A methionine on an exposed strand, flanked by a valine and a lysine, marks this site on the copper chaperone PCu(A)C from Alphaproteobacteria. Other methionines and histidines lie close by.

The target sequence, which may be one domain of the protein: MTMLARFGAALLALAALSGPALADGPVTVTAAWARAGAPTAKAGAAFLTVTNTGAEPDRLVSAQTPVADKAELHTHLMDNGVMKMRAVDSIDVAPGAPVTLKPGGLHVMLMGLKQPLTEGSRFPVTLTFDKAGAVTVEVTVQGAAAMGPAH

The starting design, a 69-residue minibinder: DSEDENYIVRTLKVEVDGLPPVTVEVTLNKKTGELEVEIIRREGPLPKDYDANFIKNHFREFILEVLKQ

Modelled complex:
């Protein structure tokens, strides 16, 4: 009983050329959305989720967008019976747990809007992280009462 | 402050980024979820964009959380 042996050269090809994934690094930003505002509104807010899949903590330290004069990181808080909205210097993004910016919490405040935010429109926001650097995402404008991104 | 089966009305104090506080009256229609906001007192001059609609739109979820209590 003799078996014929075969020396198959496995060709593996395929590479890889998948360079695109590299652009993201360990910090990713997803689910970026905003609420539509009144035609006269000069301020708005953008919301999003940040996930850090790396081993080291990072911090979101700034935001910018061409659609507003200024973008700041803000939060809401209650202080001695007063409802406050306050700028924060940074938002920690620890490995593992996502950080969600959402209505009533942390958000990107847009000040000096050049045009009102219209439902269905899209605009870029660039977020800067201490370690990951700049990440640009497209924000989709939802209805004025939205609680999250649409599909 | 008042509440019945259809509406919740509350007086709240609001401050943005250290600007002079405003006192607002908020009315929640419990049947529709519609929230109305009226500035009833200002403690100083404010930018024109800092109006009742700004507060309604940017504090809505915070207001709703307070009204649940």
């Amino acid at each position: 009983m003799t078996m014929l042996a075969r020396f198959g050269a496995a060709l593996l090809a395929l590479a890889a050329l998948s360079g695109p994934a590299l652009a993201d690094g360990p910090v990713t930003v997803t689910a970026a959305w905003a609420r539509a505002g009144a035609p006269t509104a000069k301020a708005g807010a953008a919301f999003l989720t940040v996930t850090n899949t790396g081993a080291e903590p990072d911090r979101l330290v700034s935001a910018q967008t061409p659609v507003a004069d200024k973008a700041e990181l803000h939060t809401h808080l209650m202080d001695n019976g007063v409802m406050k909205m306050r700028a924060v210097d940074s938002i920690d993004v620890a490995p593992g747990a996502p950080v969600t910016l959402k209505p009533g919490g942390l958000h990107v405040m847009l000040m000096g809007l050049k045009q009102p935010l219209t439902e269905g429109s899209r605009f870029p926001v660039t977020l800067t992280f201490d370690k990951a650097g700049a990440v640009t995402v497209e924000v989709t404008v939802q209805g004025a009462a939205a609680m999250g991104p649409a599909h | 402050d008042s509440e019945d089966e259809n509406y919740i009305v509350r007086t709240l104090k609001v401050e943005v980024d250290g600007l002079p506080p405003v006192t607002v009256e908020v009315t929640l229609n419990k049947k529709t979820g519609e929230l109305e906001v009226e500035i009833i007192r200002r403690e100083g001059p404010l930018p024109k964009d800092y109006d009742a609609n700004f507060i309604k739109n940017h504090f809505r979820e915070f207001i709703l959380e307070v009204l649940k209590q």

Every structure and outcome here reflects how a prediction model sees the interface, and none comes from an experiment.

That methionine is the target's M83. The binder's first strand pairs with the target through backbone hydrogen bonds to M83 and M85, while its helix lies across target H76 and reaches R35. Each variant makes one or more swaps in the parent sequence, the best design so far, and is judged against it.

## Variant 1

What happens with K13->R on the binder's first strand and H58->R on its helix?

The pair is predicted to destabilize the complex severely, and no reliable pose emerges. In the parent, K13 rests on target V82, while H58 fits against target G44 and M85 and hydrogen-bonds to H76. A long arginine may not fit at 58, but the two effects cannot be separated.

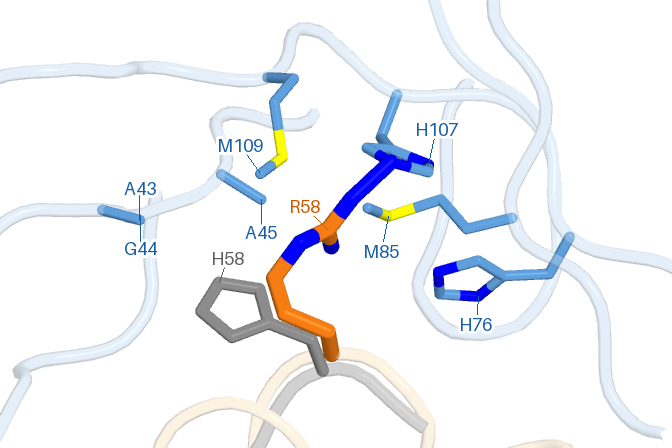
H58->R near target G44, H76 and M85, with the old side chain gray, the new one orange and target residues blue. Each close-up shows one of several predicted models, with close polar atoms joined by dashes; the discussion ignores those that don't recur across predictions.

## Variant 2

How does the binder fare with E15->K on the strand and F59->H on the helix?

It is far inferior by the score, with no dependable placement. E15 forms a salt bridge with target R86, and F59 covers target H76, M83, K84 and M85. Charge reversal beside an arginine could be costly, as could a smaller, more polar ring among methionines.

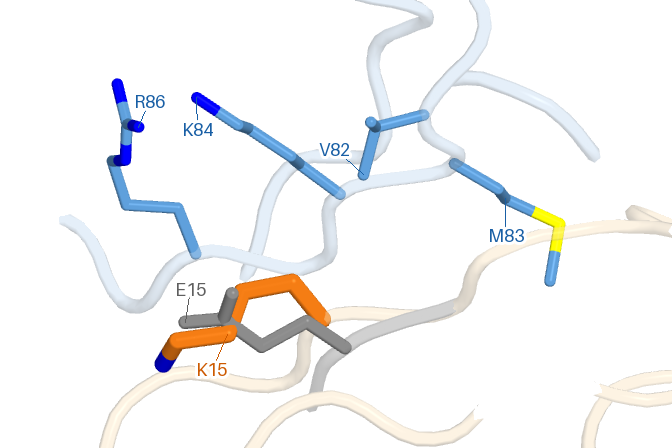
E15->K beside target K84 and R86.

## Variant 3

What follows from E15->L and V16->A on the strand, with E61->Q on the helix?

The trio is predicted to be very damaging, and the docking becomes uncertain. The swaps remove the acids that pair with target R86 and R35, and shorten the side chain resting on target M85. Any of these losses may contribute.

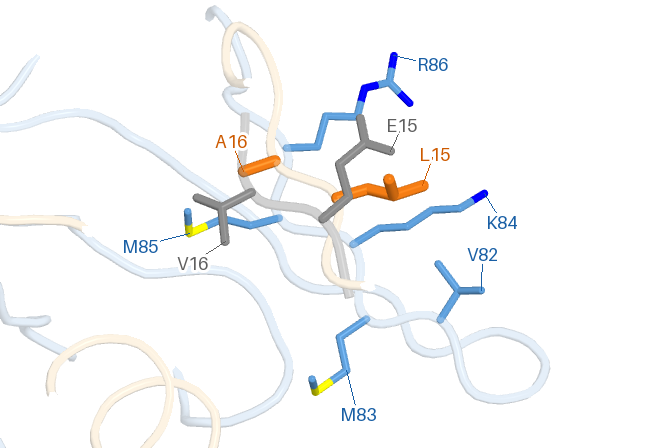
E15->L and V16->A along the target strand from V82 to R86.

## Variant 4

What does one extra methylene on the strand, V16->I, do?

It is predicted to stabilize the complex, and it joins the parent sequence. Curiously, I16 only grazes target M85, where valine packs against it. Elsewhere, binder E15 gains a salt bridge with target K84 and binder F54 reaches M85, while binder V14 loses its packing on M83. The benefit may therefore come indirectly, through the neighbors.

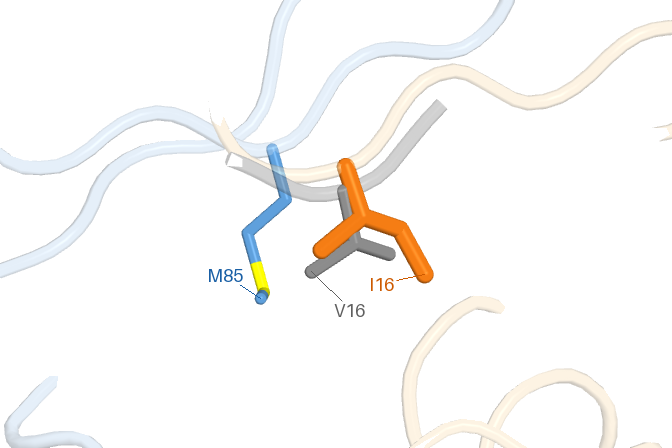
V16->I next to target M85.

## Variant 5

How does the helix respond to H58->I with E61->S?

The result is much inferior by the score, and the binder shifts position. In this parent, H58 hydrogen-bonds to target H76 and H107, whereas isoleucine only packs against M85 and M109. Serine replaces the salt bridge to target R35 with a backbone hydrogen bond. Losing both polar anchors plausibly outweighs the new contacts.

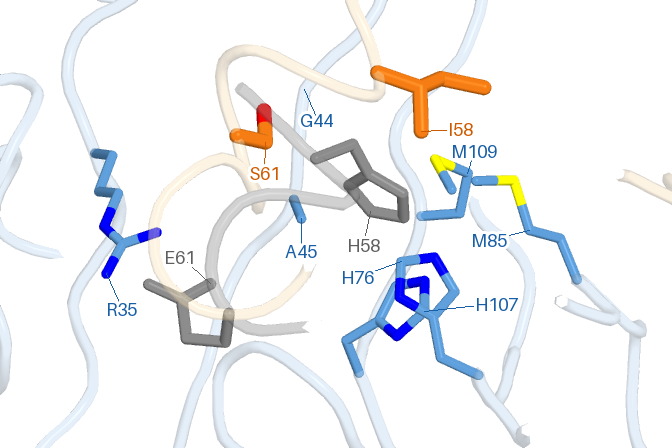
H58->I and E61->S among target R35, H76, M85, H107 and M109.

## Variant 6

What comes of K13->L, V14->N and D17->S, in and just beyond the first strand?

Together they are predicted to destabilize the complex greatly, leaving no trustworthy pose. K13 and D17 make backbone hydrogen bonds to target M83 and M85, and V14 brushes V82 and M83. Asparagine suits strands less well than valine and might unsettle this pairing, though no swap is isolated.

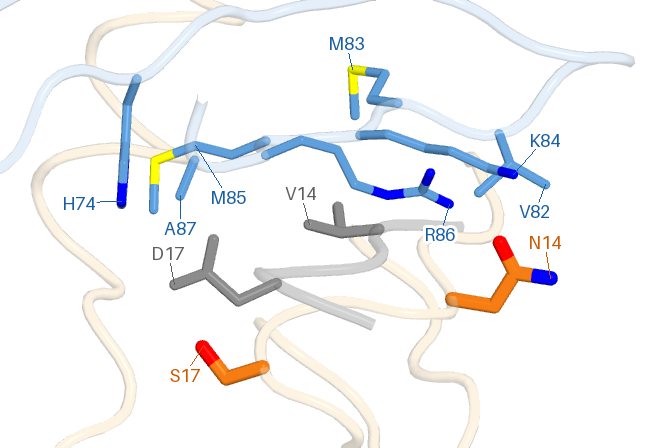
D17->S and V14->N, laid onto the parent's pose, beside target V82 to A87.

## Variant 7

What is the effect of L12->I on the strand, Y50->L in a loop and F59->I on the helix?

The predicted damage is severe, and the model cannot place the binder with confidence. L12 and F59 both lean on target M83, while Y50 only skims M85 and M111. Branched isoleucines may cover the methionine less well, but the cause remains open.

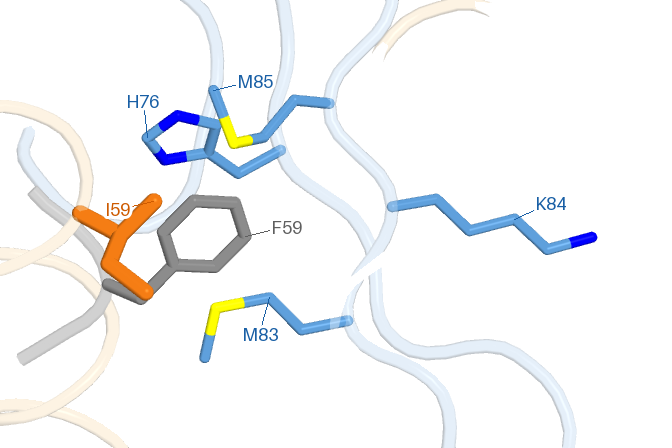
F59->I facing target H76, M83, K84 and M85.

## Variant 8

What does a bulky ring on the strand, K13->W, bring?

This variant is far inferior by the score. Yet tryptophan keeps lysine's packing on target V82 and its backbone hydrogen bond with M83, and binder E15 and D17 even add packing on target V82 and R86. The contacts do not explain the drop.

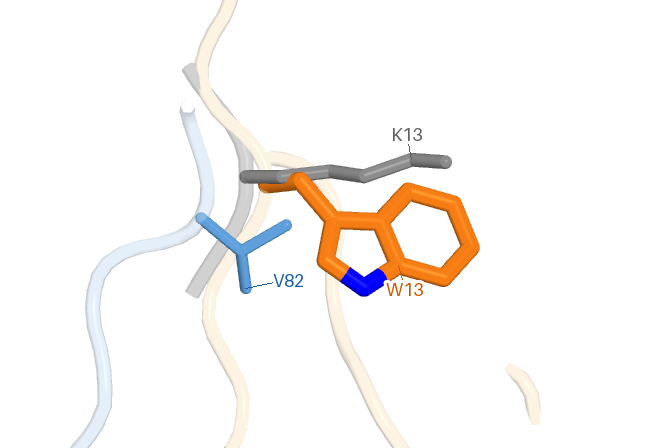
K13->W against target V82.

## Variant 9

How do the loop swaps D17->Q and Y50->W combine with F62->I on the helix?

They are predicted to be damaging. Glutamine keeps the backbone bonds and removes a negative charge near target E72, and tryptophan packs on M85. However, I62 loses phenylalanine's contacts with target H76 and G104, and binder E15 loses its salt bridge with R86. These losses may outweigh the gains.

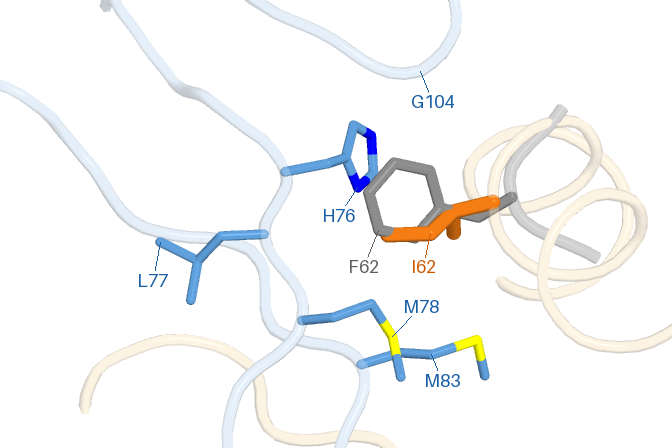
F62->I among target H76, L77, M78, M83 and G104.

## Variant 10

What happens when the strand takes L12->Q and K13->R?

The pair is inferior by the score. Q12 still touches target M83 and adds a hydrogen bond to the backbone of G81, while R13 keeps lysine's contacts. Neighbors gain some packing, but binder E15 loses its salt bridge with target R86. That loss, or a polar amide against methionine, could be responsible.

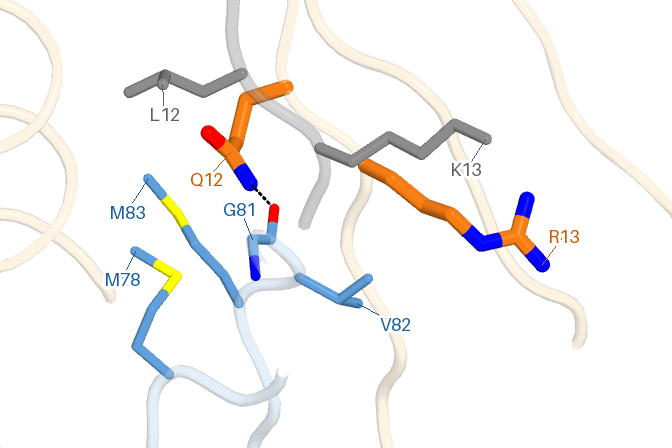
K13->R and L12->Q near target G81, V82 and M83.

## Variant 11

Where do L12->M on the strand and E61->R and F62->Y on the helix lead?

They are predicted to destabilize the complex sharply, with no credible pose. L12 and F62 both pack on target M83, and E61 pairs with R35. Arginine would set one positive charge against another, a likely problem, although the other swaps may share the cost.

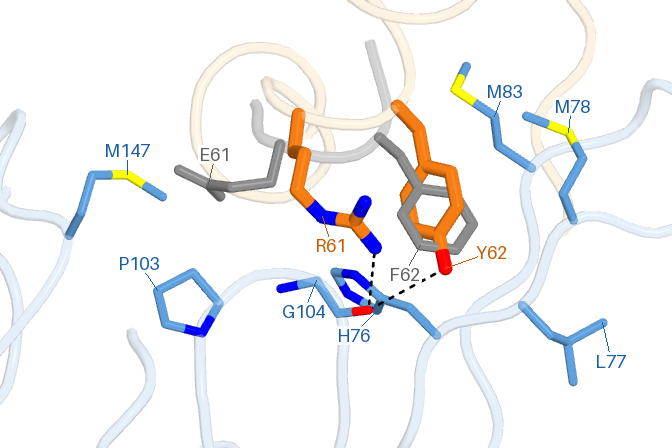
F62->Y and E61->R near target H76, M78, M83 and P103.

## Variant 12

What about larger side chains, with D17->W in the loop and F59->Y on the helix?

This variant is predicted to be highly damaging, and its binding mode is unresolved. D17 ends the strand pairing at target M85 and A87, and F59 lies on M83, K84 and M85. Tryptophan may crowd the first spot, or tyrosine may bury an unpaired hydroxyl in the second.

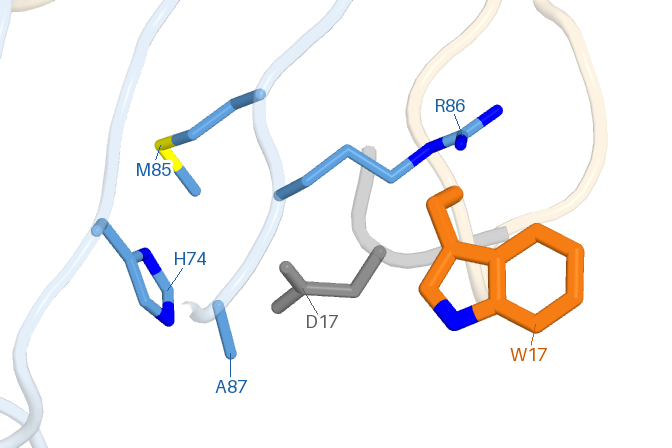
D17->W, laid onto the parent's pose, near target H74, M85, R86 and A87.

## Variant 13

What does E15->I do on its own?

By the score it is far inferior, and no convincing pose remains. E15 makes backbone hydrogen bonds with target M83 and M85 and salt bridges with K84 and R86. Isoleucine suits a strand but cannot pair with charges. The acid therefore seems important, in keeping with the earlier lysine and leucine variants.

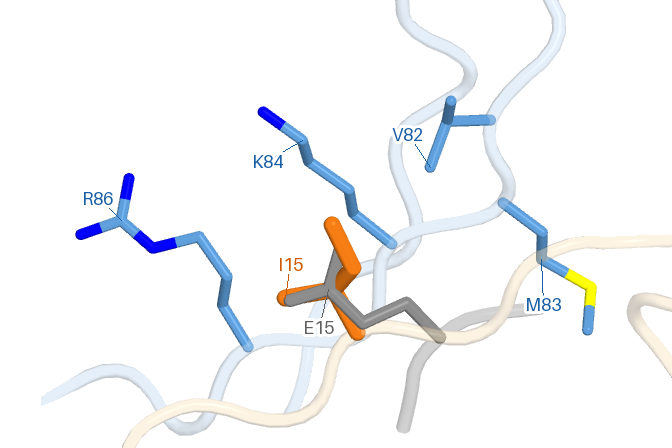
E15->I beside target K84 and R86.

## Variant 14

And what of E61->R, made alone on the helix?

It is predicted to destabilize the complex substantially. The salt bridge with target R35 and the packing on M147 disappear. Arginine hydrogen-bonds to the backbone of target P103 but sits near the positive K102. This basic patch appears to want an acid, which also fits the variants carrying glutamine or serine here.

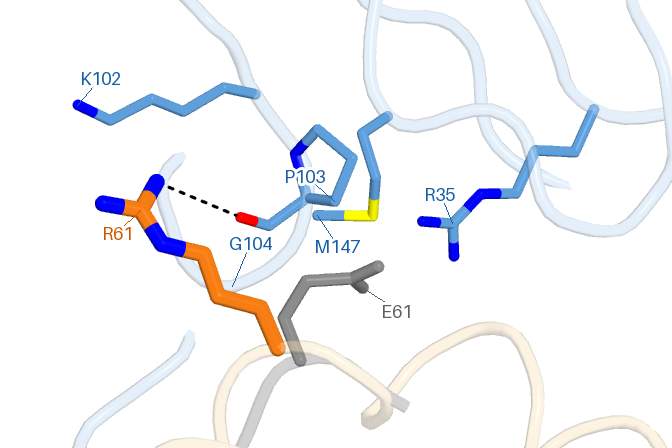
E61->R among target R35, K102 and P103.

## Variant 15

How does the helix fare with N57->I and F62->Q?

The pair is predicted to be advantageous, and both swaps enter the parent sequence. N57 scarcely reaches target R35, whereas I57 makes a backbone hydrogen bond to it. Q62 gives up packing on target L77, M78 and G104, but stays on H76 and M83 and hydrogen-bonds to H76 and the L77 backbone. An amide may satisfy polar groups that phenylalanine merely covers, though either swap could supply the gain.

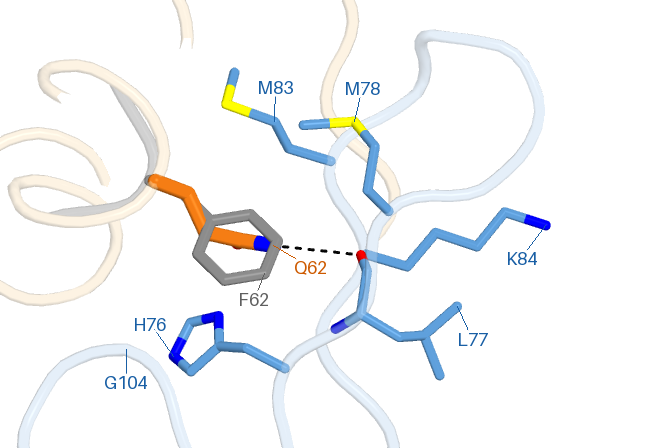
F62->Q among target H76, L77, M78 and M83.

## Variant 16

What results from E25->K on the second strand, with N53->D and V66->A on the helix?

The variant is superior by the score, and all three swaps are carried forward. D53 settles onto target A38, which asparagine only brushes. Position 25 has no lasting target contact before or after, and A66 drops valine's faint touch on M78 and M83. Binder Y50 now packs on target M109, and I57 on G37 and A144, so the helix may sit more snugly. No single swap can be credited.

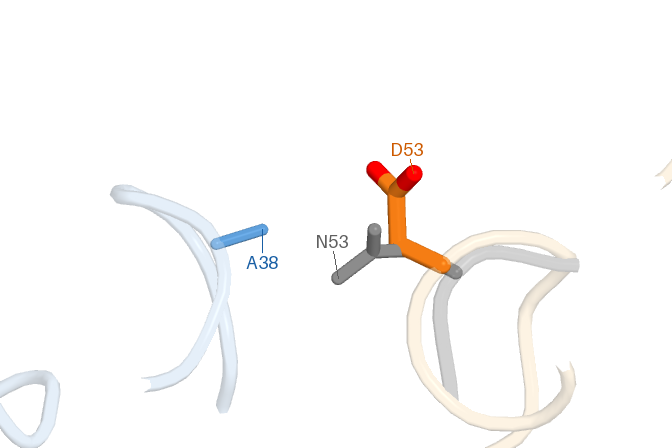
N53->D next to target A38.

## Variant 17

What happens when another helix phenylalanine becomes an amide, in F59->N?

The swap is predicted to be very damaging. Asparagine hydrogen-bonds to target H76, but of the ring's packing on H76, M83, K84 and M85, only that on M83 survives. Binder I57 also leaves target A144, and Q62 loses its bond to L77. One new hydrogen bond apparently cannot replace such broad coverage.

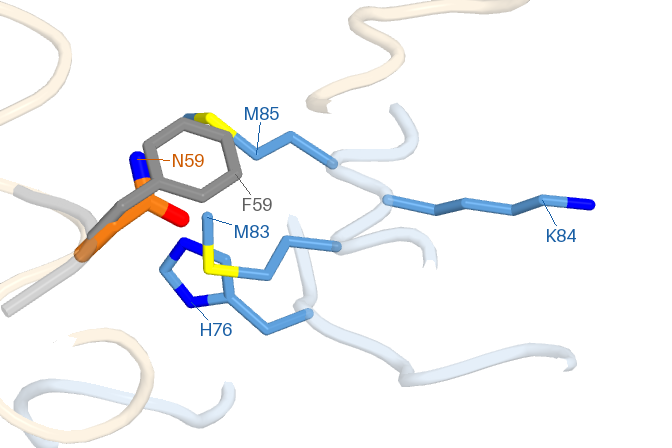
F59->N facing target H76, M83, K84 and M85.

## Variant 18

How does a flexible nonpolar chain do there, in F59->M?

It is inferior by the score, though less so than asparagine. Methionine packs only on target M83, and binder I57 again loses A144. Nonpolar character seems to help, but the size and flat shape of phenylalanine appear to matter too.

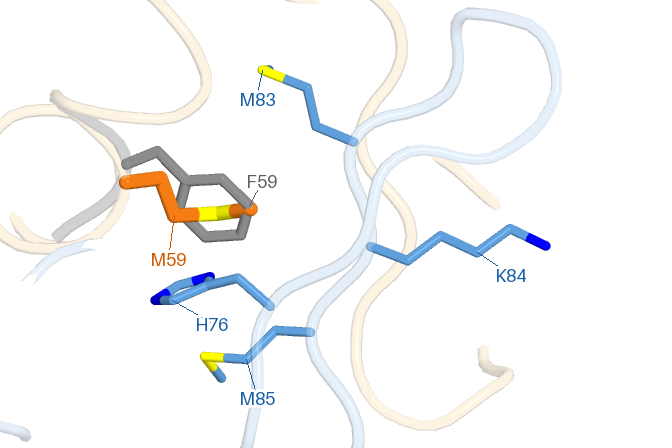
F59->M facing target H76, M83, K84 and M85.

## Variant 19

What does a small, branched residue on the strand, K13->V, change?

It is predicted to be tolerated, scoring about the same, and the parent keeps K13. Valine preserves the packing on target V82 and the backbone hydrogen bond with M83. Lysine's charge thus seems dispensable, although tryptophan shows that not every side chain will serve.

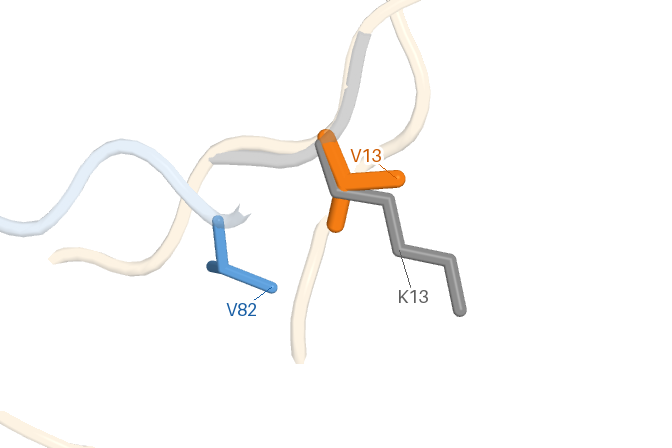
K13->V against target V82.

## What the target wants

The best design overall comes from variant 16 and carries V16->I, E25->K, N53->D, N57->I, F62->Q and V66->A. It is far superior to the start by the score, and its interface is predicted with confidence.

Its sequence: DSEDENYIVRTLKVEIDGLPPVTVKVTLNKKTGELEVEIIRREGPLPKDYDADFIKIHFREQILEALKQ

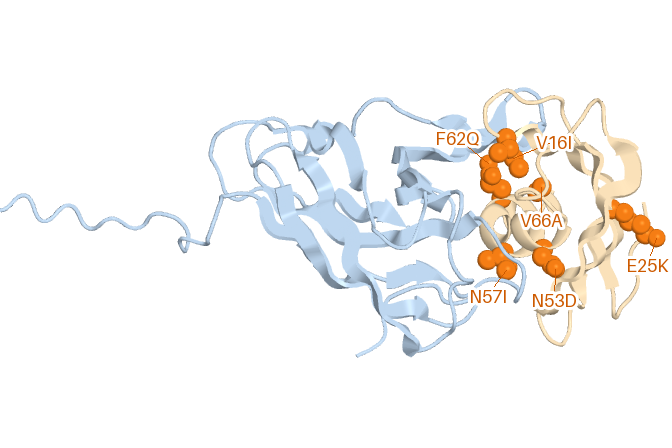
The whole final complex, with the target pale blue, the binder pale orange and side chains that differ from the start as orange spheres.

The predictions favor a binder strand whose positions 13, 15 and 17 pair with the backbone of target M83 and M85, with L12 and I63 covering M83. Single swaps give the clearest support to acids at binder positions 15 and 61, facing target K84/R86 and R35, and to phenylalanine at 59, spanning target H76 to M85. Isoleucine is preferred to valine at 16, and either lysine or valine suits 13.

Evidence from combined swaps is less certain, but favors histidine at binder 58 and glutamine at 62 beside target H76, isoleucine at 57 near R35, and aspartate at 53 against A38. Binder Y50 and F54 complete the packing on target M109.

The predictions argue against removing or reversing the acids at 15 and 61, replacing the ring at 59, or putting tryptophan at 13. Added contacts alone do not guarantee a better predicted complex.